# Editing a minibinder against a Cohnella DUF309 protein

The starting design is a 65-residue minibinder that rests two helices and a long C-terminal loop against a DUF309 domain-containing protein from Cohnella.

Target sequence: MTLTITPYPEALVDYLAEYYGSRDFFECHEIMEHHWKEEKGSRYEECWLVLIRIAVFQYHARRGNGEGAFKLLHKAAREIDPDRMNEIGLNGLMLKAQLDSLKRRWVDPSGVAYEELDIPVRNQDLLKLAQERCFLRGWKWGTPLEELDISIIDRHLLRDRTEVIEERERSAKRKAERQGEEKEEGL

Starting binder: MEMTPEERREYLKRLIRELVARIRAAGGGPEAEALAAELKAAIDEYIDIPSPSDLPFEYFLADYQ

Backbone model:
Amino acid sequence: MTLTITPYPEALVDYLAEYYGSRDFFECHEIMEHHWKEEKGSRYEECWLVLIRIAVFQYHARRGNGEGAFKLLHKAAREIDPDRMNEIGLNGLMLKAQLDSLKRRWVDPSGVAYEELDIPVRNQDLLKLAQERCFLRGWKWGTPLEELDISIIDRHLLRDRTEVIEERERSAKRKAERQGEEKEEGL
Amino acid sequence: MEMTPEERREYLKRLIRELVARIRAAGGGPEAEALAAELKAAIDEYIDIPSPSDLPFEYFLADYQ
């Protein structure tokens, strides 16, 4: 008997929709981290953690932080359990193979190499749920990264600070016409 | 002699690069396999050392605690 996680958690559907739709990897990690904290000790805890690490290594690699991306990629590859990934509706063997392939190519901790990583969804009901969620939010499923608005890649920089400050930056942006704020995107 | 975490991290980065170069030069066989085992161990240790690049997401990494 093969175990499956049904009904699929809303966080998993939301994660996949963001991953393939907006390609906002910081948001992917926010979604799954919240879920993971609620799921400490559960059968699938390590699946959620691996998905978090996948999102975060791509976030760092895309922004040129190779050292952080290296550690998270290698941890994800070391810790993935393909059978548990199958139970949550993904293709665990294919995902592990892709992680293993990346980790063999990325052996220099100082290097930066961003490559698209596919998170293969095996279960057709999960895929449909994630695609429908993606489309309801106005995103195309599987948009190539070179077609994305570059502001998505950098959108969350301000959240990396201890300052409160994104709301204040938005307020300053609404005043930008009055002042012509040069930093309104950091470009 | 005991290294700080920062010194250990930098040492392991150098060791990893050296091992990669030596594996490439060996071209296969028992020497390359032994070096690959050393490389795996070095990477496994390196990825468990906390670093400044982890700080923005330290709450993910609370299990270091």
């Amino acid at each position: 008997m093969t175990l499956t996680i049904t009904p699929y958690p809303e966080a998993l559907v939301d994660y996949l929709a963001e991953y393939y739709g907006s390609r906002d990897f910081f948001e992917c990690h926010e979604i799954m981290e919240h879920h993971w904290k609620e799921e400490k000790g559960s059968r699938y805890e390590e699946c959620w953690l691996v998905l978090i690490r996948i999102a975060v290594f791509q976030y760092h690699a895309r922004r040129g932080n190779g050292e952080g991306a290296f550690k998270l990629l290698h941890k994800a590859a070391r810790e993935i359990d393909p059978d548990r990934m199958n139970e949550i509706g993904l293709n665990g063997l294919m995902l592990k193979a892709q992680l293993d392939s990346l980790k063999r190519r990325w052996v220099d901790p100082s290097g930066v190499a961003y490559e698209e990583l596919d998170i293969p969804v095996r279960n057709q009901d999960l895929l449909k749920l994630a695609q429908e969620r993606c489309f309801l939010r106005g995103w195309k499923w599987g948009t190539p990264l070179e077609e994305l608005d570059i502001s998505i890649i950098d959108r969350h920089l301000l959240r990396d600070r201890t300052e409160v400050i994104e709301e204040r930056e938005r307020s300053a942006k609404r005043k930008a016409e009055r002042q012509g704020e040069e930093k309104e995107e950091g470009l | 002699m005991e290294m700080t975490p920062e010194e250990r991290r930098e040492y392991l980065k150098r060791l990893i690069r050296e091992l990669v170069a030596r594996i490439r030069a060996a071209g296969g066989g028992p020497e390359a396999e032994a070096l690959a085992a050393e490389l795996k161990a070095a990477i496994d240790e390196y990825i468990d050392i906390p670093s400044p690049s982890d700080l923005p997401f330290e709450y993910f990494l609370a299990d270091y605690q």

Helix 1 lies against the target's Glu67 and its loop from Val107 to Ser110. Helix 2 covers the target helix carrying Phe70, Lys71, His74, Lys75 and Arg78, while the binder's loop reaches toward target His29, Val56 and His60.

All structures and binding changes here are computed, with nothing measured in the lab. Each mutant is built on the working design, the best so far, and compared with it.

## p.Asp48Asn and p.Tyr59Phe

Swapping in these edits is predicted to weaken binding. Asn48, on helix 2, lacks the charge that paired Asp48 with target Arg78, while the binder's loop Tyr59 had no steady contact to lose. The charge is the likelier cause, though the mutant cannot be placed reliably.

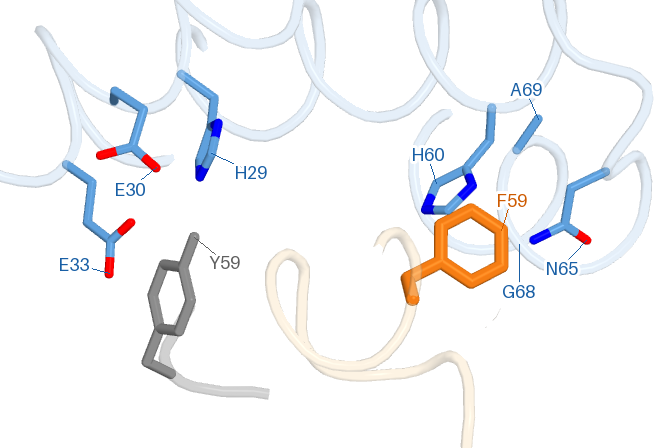
p.Tyr59Phe laid onto the earlier pose near target His29, Glu33 and His60, with the old side chain gray, the new one orange and target residues blue. In every panel, a dashed line is a polar contact in that particular model; the description keeps to bonds found in a majority of the models.

## p.Ile47Lys and p.Phe60Tyr

Against the target, this pair makes for a far worse predicted binder. Helix 2's Ile47 nestled among target Phe70, Lys71, His74, Lys75 and Arg78, where lysine would probably be repelled. Loop Phe60, which gains a hydroxyl, lay against target His29 and Val56. No dependable pose emerges.

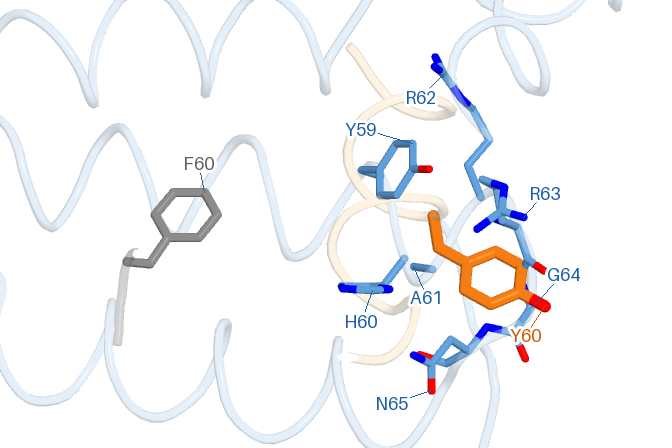
p.Phe60Tyr laid onto the earlier pose near target Tyr59, His60 and Arg63.

## p.Phe57Gly and p.Phe60Pro

Against the working design, this mutant likely wins on binding. Loop Phe57 leaned on target Phe26, His29, Val56, Tyr59 and His60, and Phe60 on His29 and Val56. Neither replacement holds a steady contact, so contacts don't explain the gain. The pose shifts, perhaps because glycine and proline reshape the loop. Both edits carry forward.

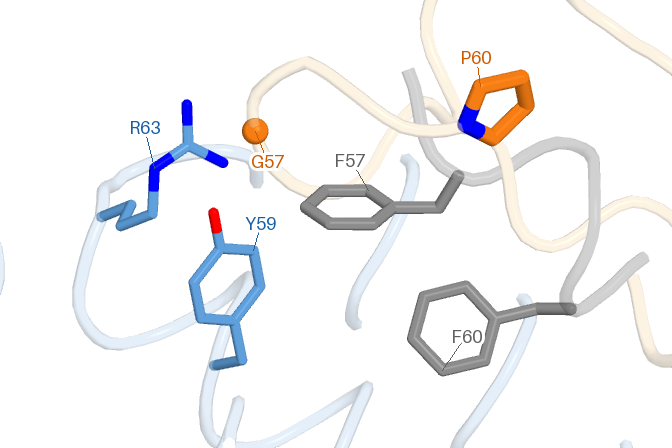
p.Phe57Gly and p.Phe60Pro near target Tyr59 and Arg63, with the old binder laid onto the new pose.

## p.Ile43Glu and p.Pro56Lys

Consider these two edits: predicted affinity falls sharply. Helix 2's Ile43 sat against target Phe70 and His74, and loop Pro56 only grazed target Val56 and His60. The new pose is uncertain, but burying a carboxylate against Phe70 is plausibly costly.

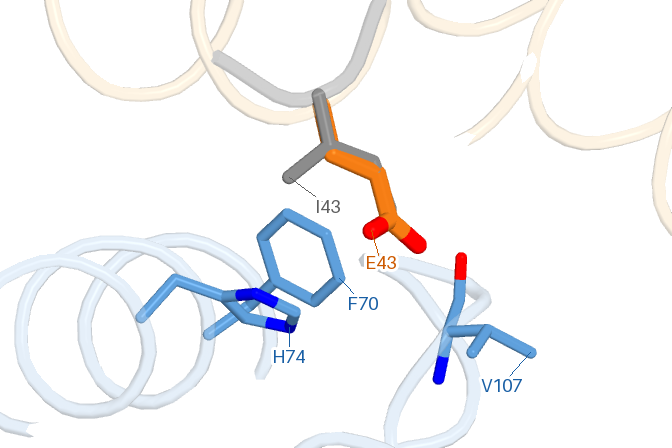
p.Ile43Glu laid onto the earlier pose near target Phe70, His74 and Val107.

## p.Ile47Lys and p.Leu55Thr

This mutant's modelled binding is far weaker than the working design's. Loop Leu55 had no steady contact, whereas Ile47 again gives up its seat among the target's basic side chains. Both Lys47 mutants lack a reliable pose, which casts suspicion on the lysine.

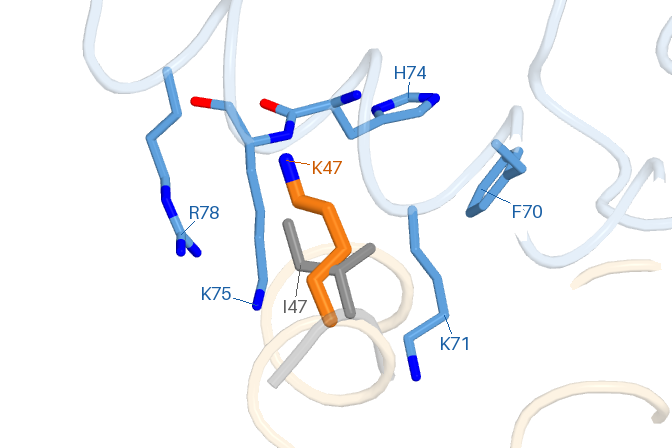
p.Ile47Lys laid onto the earlier pose among target Phe70, Lys71, His74, Lys75 and Arg78.

## p.Leu55Tyr and p.Gln65Arg

Swapping in this pair should strengthen predicted binding. Neither old residue held the target, nor does the new terminal Arg65. In a shifted pose, Tyr55 makes a backbone hydrogen bond to target His60, binder Ser53 bonds to target His60 and Asn65, and binder Arg17 settles against target Asp108. The loop seems better anchored, though neither edit is tested alone. Both carry forward.

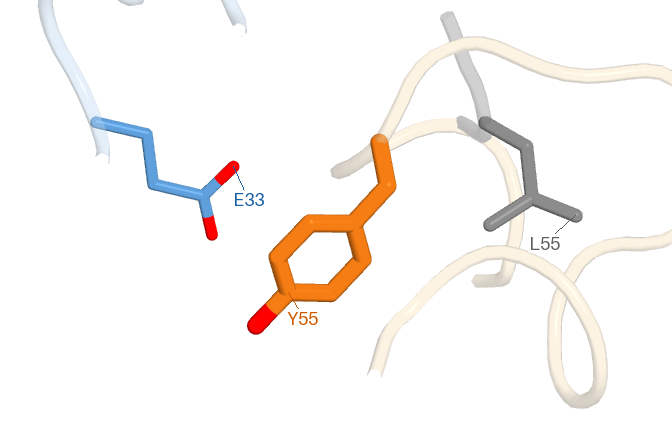
p.Leu55Tyr near target Glu33, with the old binder laid onto the new pose.

## p.Asp48Asn and p.Pro56Lys

These edits make for a much poorer predicted binder. Pro56 had come to rest on target Phe26, His29, Val56 and Tyr59, a largely aromatic patch suited to its ring. Lys56 only brushes target Arg168. Asn48 loses the salt bridge to target Arg78, and the binder shifts.

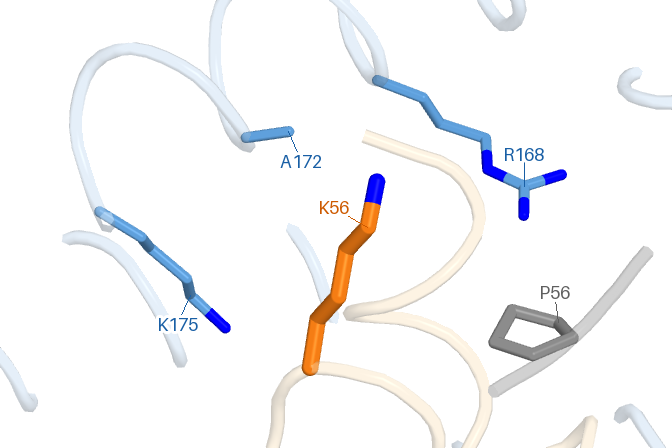
p.Pro56Lys near target Arg168, Ala172 and Lys175, with the old binder laid onto the new pose.

## p.Ile49Trp and p.Asp54Leu

Against the working design, this mutant likely loses heavily on binding. Both loop positions held target Lys71, Ile49 through a backbone hydrogen bond and Asp54 through a salt bridge. Trp49 hardly reaches it, and uncharged Leu54 merely skims target Val56 and His60. Binder Tyr46 gains contact with that lysine, apparently a poor substitute.

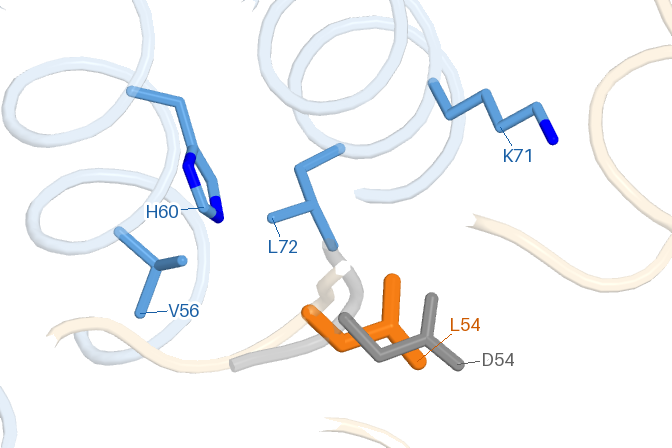
p.Asp54Leu near target Val56, His60, Lys71 and Leu72.

## p.Tyr46Glu and p.Tyr55Val

Consider this combination: computed affinity drops steeply. Helix 2's Tyr46 lay on target Phe70 and Pro109, nonpolar partners that suit a ring, and Glu46 finds no steady contact. Val55 loses the backbone bond to target His60. The pose moves, and helix 1 loses contacts too.

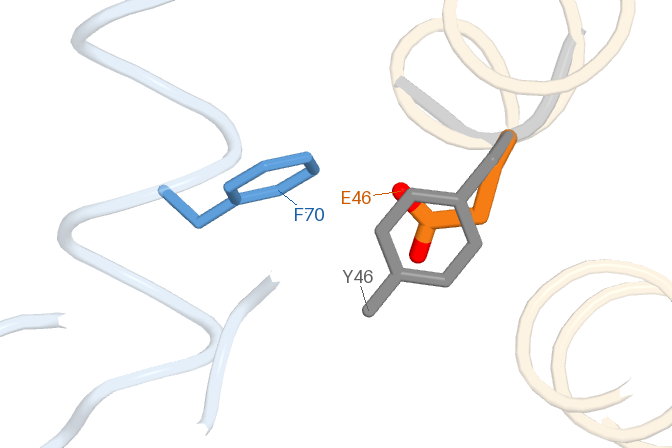
p.Tyr46Glu near target Phe70, with the old binder laid onto the new pose.

## p.Val20Leu and p.Ile47Pro

Here the predicted binding is much weaker than the working design's. Leu20 adds bulk where helix 1 met target Val107. Pro47 removes a well-packed side chain and, lacking an amide hydrogen, may distort helix 2. No trustworthy pose is available to check either idea.

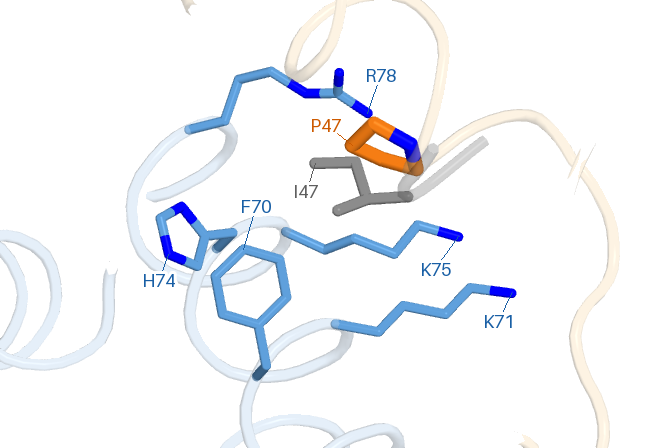
p.Ile47Pro laid onto the earlier pose among target Phe70, Lys71, His74, Lys75 and Arg78.

## p.Arg24Glu and p.Tyr55Pro

Swapping these in leaves a weaker predicted binder. Position 24, on helix 1, has no steady contact with either charge. Pro55 loses the backbone bond to target His60, as does binder Ser53. The shifted pose brings binder Tyr64 onto target His60 and Arg63, seemingly without making up the loss.

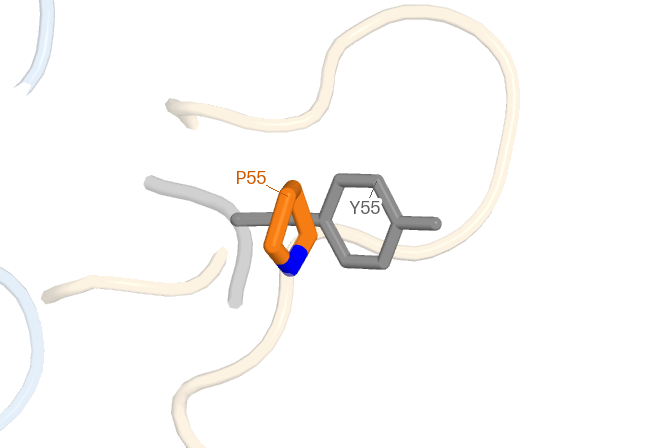
p.Tyr55Pro with the old binder laid onto the new pose and no target residue close enough to draw.

## p.Pro50Glu and p.Tyr55Gln

This pair makes for a far worse binder in the model. Loop position 50 only grazes target Lys71 before and after. The pose shifts, Gln55 lets go of target His60, and binder Ser51 and Ser53 lose their hydrogen bonds. Glutamine can form backbone bonds too, so loop shape may be the issue.

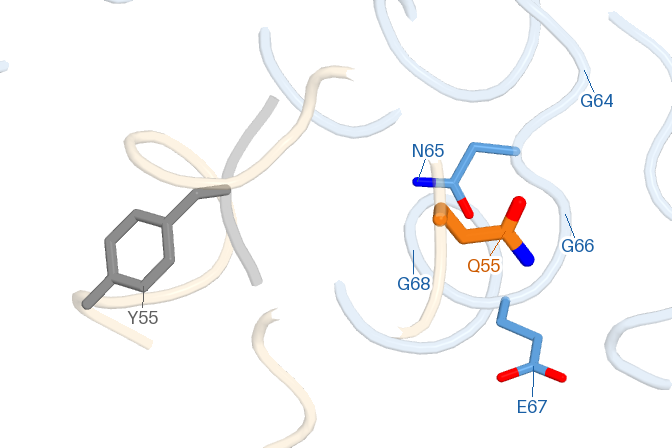
p.Tyr55Gln near target Asn65, Glu67 and Gly68, with the old binder laid onto the new pose.

## p.Ile47Thr and p.Asp54Lys

Against the working design, this mutant likely loses by a wide margin. The smaller Thr47 keeps target Lys71 and Lys75 and hydrogen-bonds to Arg78, but leaves Phe70 and His74. Lys54 reverses the charge that paired with target Lys71 and loses contact. In the shifted pose, binder Ser53 also comes unfastened.

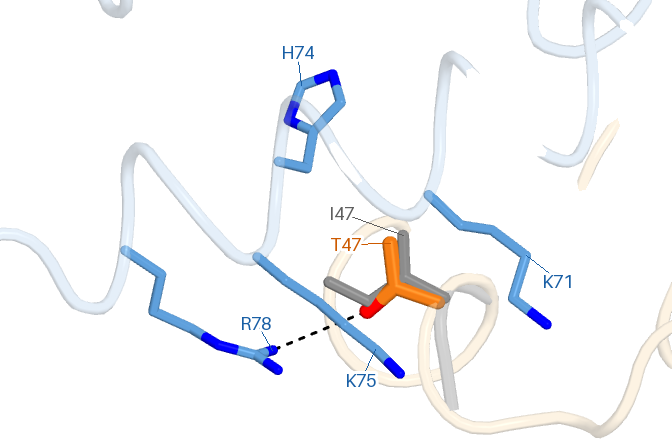
p.Ile47Thr near target Lys71, His74, Lys75 and Arg78, with the old binder laid onto the new pose.

## p.Ile43Asp and p.Ser53Gln

Consider these substitutions: predicted affinity is greatly lowered. Asp43 again puts an acid where isoleucine met target Phe70 and His74. Gln53 may be too long to reproduce serine's bonds to target His60 and Asn65. With no reliable pose, either could be responsible.

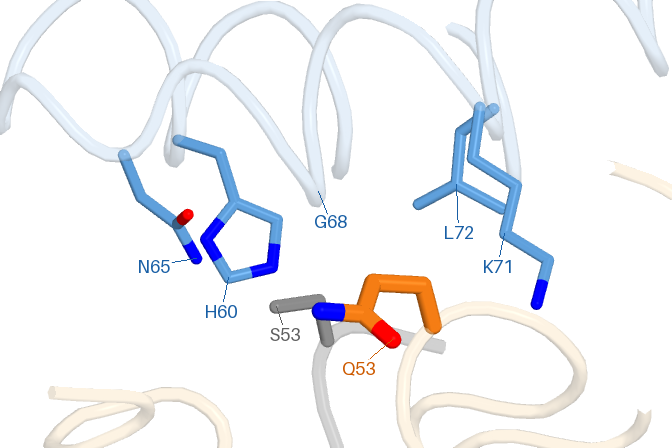
p.Ser53Gln near target His60, Asn65 and Lys71.

## p.Asp44Glu and p.Tyr46Phe

This mutant's computed binding is stronger than the working design's. Both edits keep helix 2's chemistry: the longer Glu44 still pairs with target Arg78, and Phe46, without the hydroxyl, keeps target Phe70 and Pro109 and adds Glu67. The pose adjusts, bringing binder Arg9 onto target Glu67. The credit can't be split, and both carry forward.

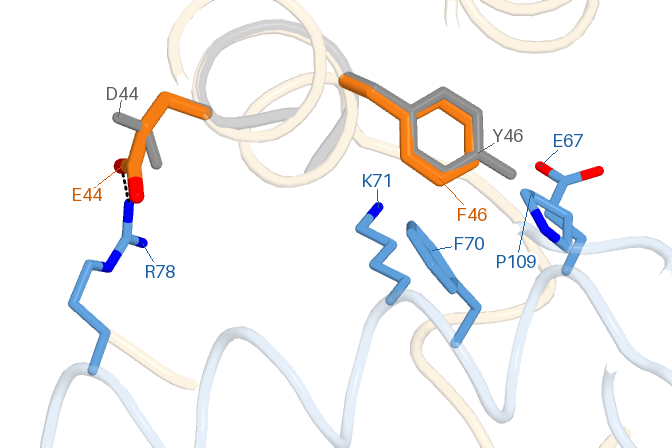
p.Asp44Glu and p.Tyr46Phe near target Glu67, Phe70, Arg78 and Pro109, with the old binder laid onto the new pose.

## p.Gly57Arg and p.Pro60Leu

Swapping in these edits is expected to weaken binding greatly. Gly57 only brushed target Tyr59, and Pro60 had no steady contact. Arg57 gains a salt bridge to target Glu30 and Leu60 grazes His29, but the pose shifts and binder Ser53 loses target Asn65. Loop shape may matter more than the added contacts.

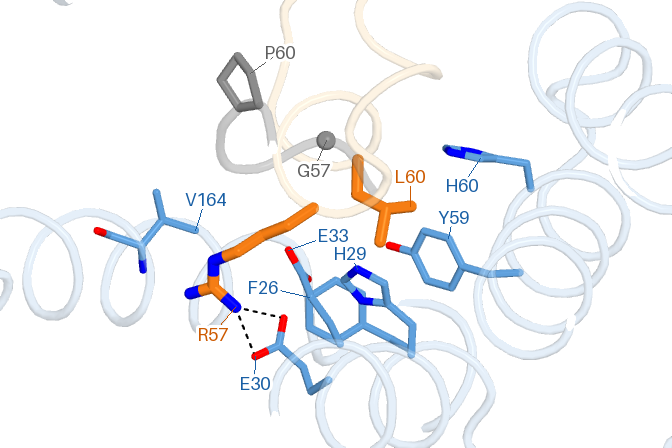
p.Gly57Arg and p.Pro60Leu near target His29, Glu30 and Tyr59, with the old binder laid onto the new pose.

## p.Pro5Lys and p.Ser51Glu

Together these make for a far worse predicted binder. On helix 1, Lys5 loses proline's faint contact with target Glu182. Loop Ser51 lightly touched target Glu67, Lys71 and Lys175. Glu51 pairs with that Lys71 but also sits near the acidic Glu67, and repulsion may drive the shift that pulls binder Arg9 away.

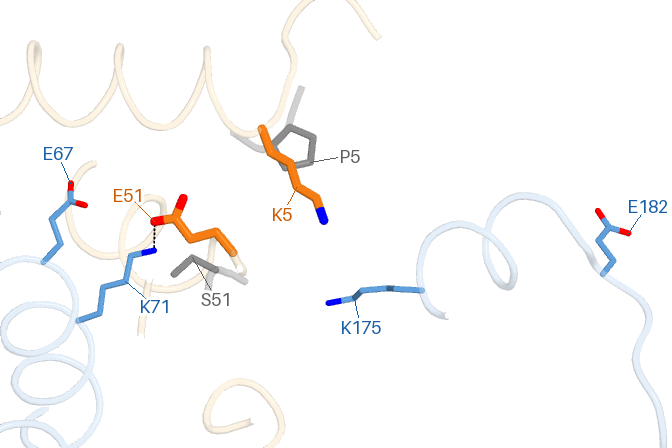
p.Pro5Lys and p.Ser51Glu near target Glu67, Lys71, Lys175 and Glu182.

## p.Asp54Asn and p.Leu61Asp

Against the working design, this mutant likely loses badly on binding. Asn54 keeps aspartate's shape but loses the salt bridge to target Lys71. Loop Leu61 rested on target Glu33, an unwelcoming neighbor for an acid, and Asp61 ends up skimming target Leu72 in a shifted pose.

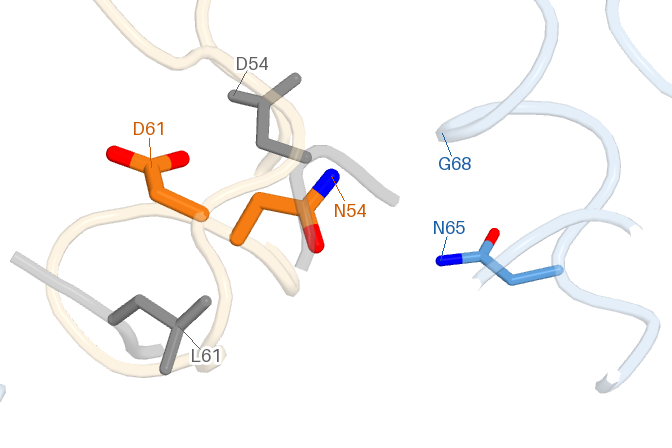
p.Asp54Asn and p.Leu61Asp near target Asn65 and Gly68, with the old binder laid onto the new pose.

## The best design

The best design carries p.Asp44Glu, p.Tyr46Phe, p.Leu55Tyr, p.Phe57Gly, p.Phe60Pro and p.Gln65Arg. It is predicted to bind far better than the start, with a confidently modelled interface.

Final binder: MEMTPEERREYLKRLIRELVARIRAAGGGPEAEALAAELKAAIEEFIDIPSPSDYPGEYPLADYR

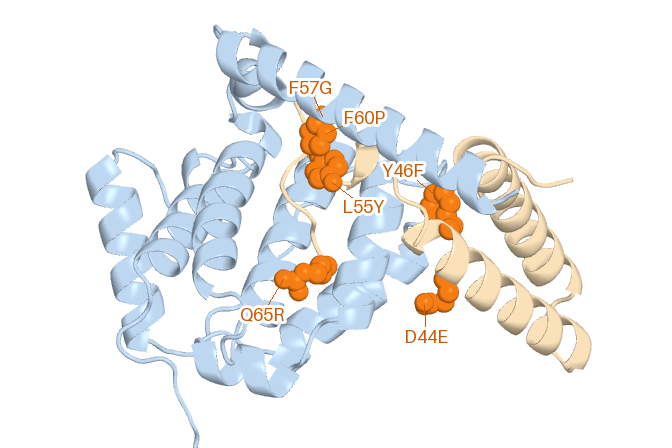
The final complex, with the target pale blue, the binder pale orange and side chains that differ from the start as orange spheres.

## What this target wants

Edits came in pairs, so these preferences are inferred. On helix 2, the predictions favor nonpolar Ile43, Phe46 and Ile47 over the target's surface around Phe70 and His74, with acids at binder positions 44 and 48 facing target Arg78. Helix 1 adds Arg9 and Lys13 against target Glu67, and Ile16 and Val20 against the target's loop.

In the binder's loop, they favor Ile49 and Asp54 holding target Lys71, Ser53 and Tyr55 bonding to target His60, and Pro56 on the aromatic patch around target Phe26. Gly57 and Pro60 seem to contribute shape.

The predictions disfavor charge at binder positions 43, 46, 47 and 56, proline within helix 2, neutralizing Asp48 or Asp54, and replacing Tyr55 with something smaller. A new salt bridge is not enough if the surrounding contacts are lost.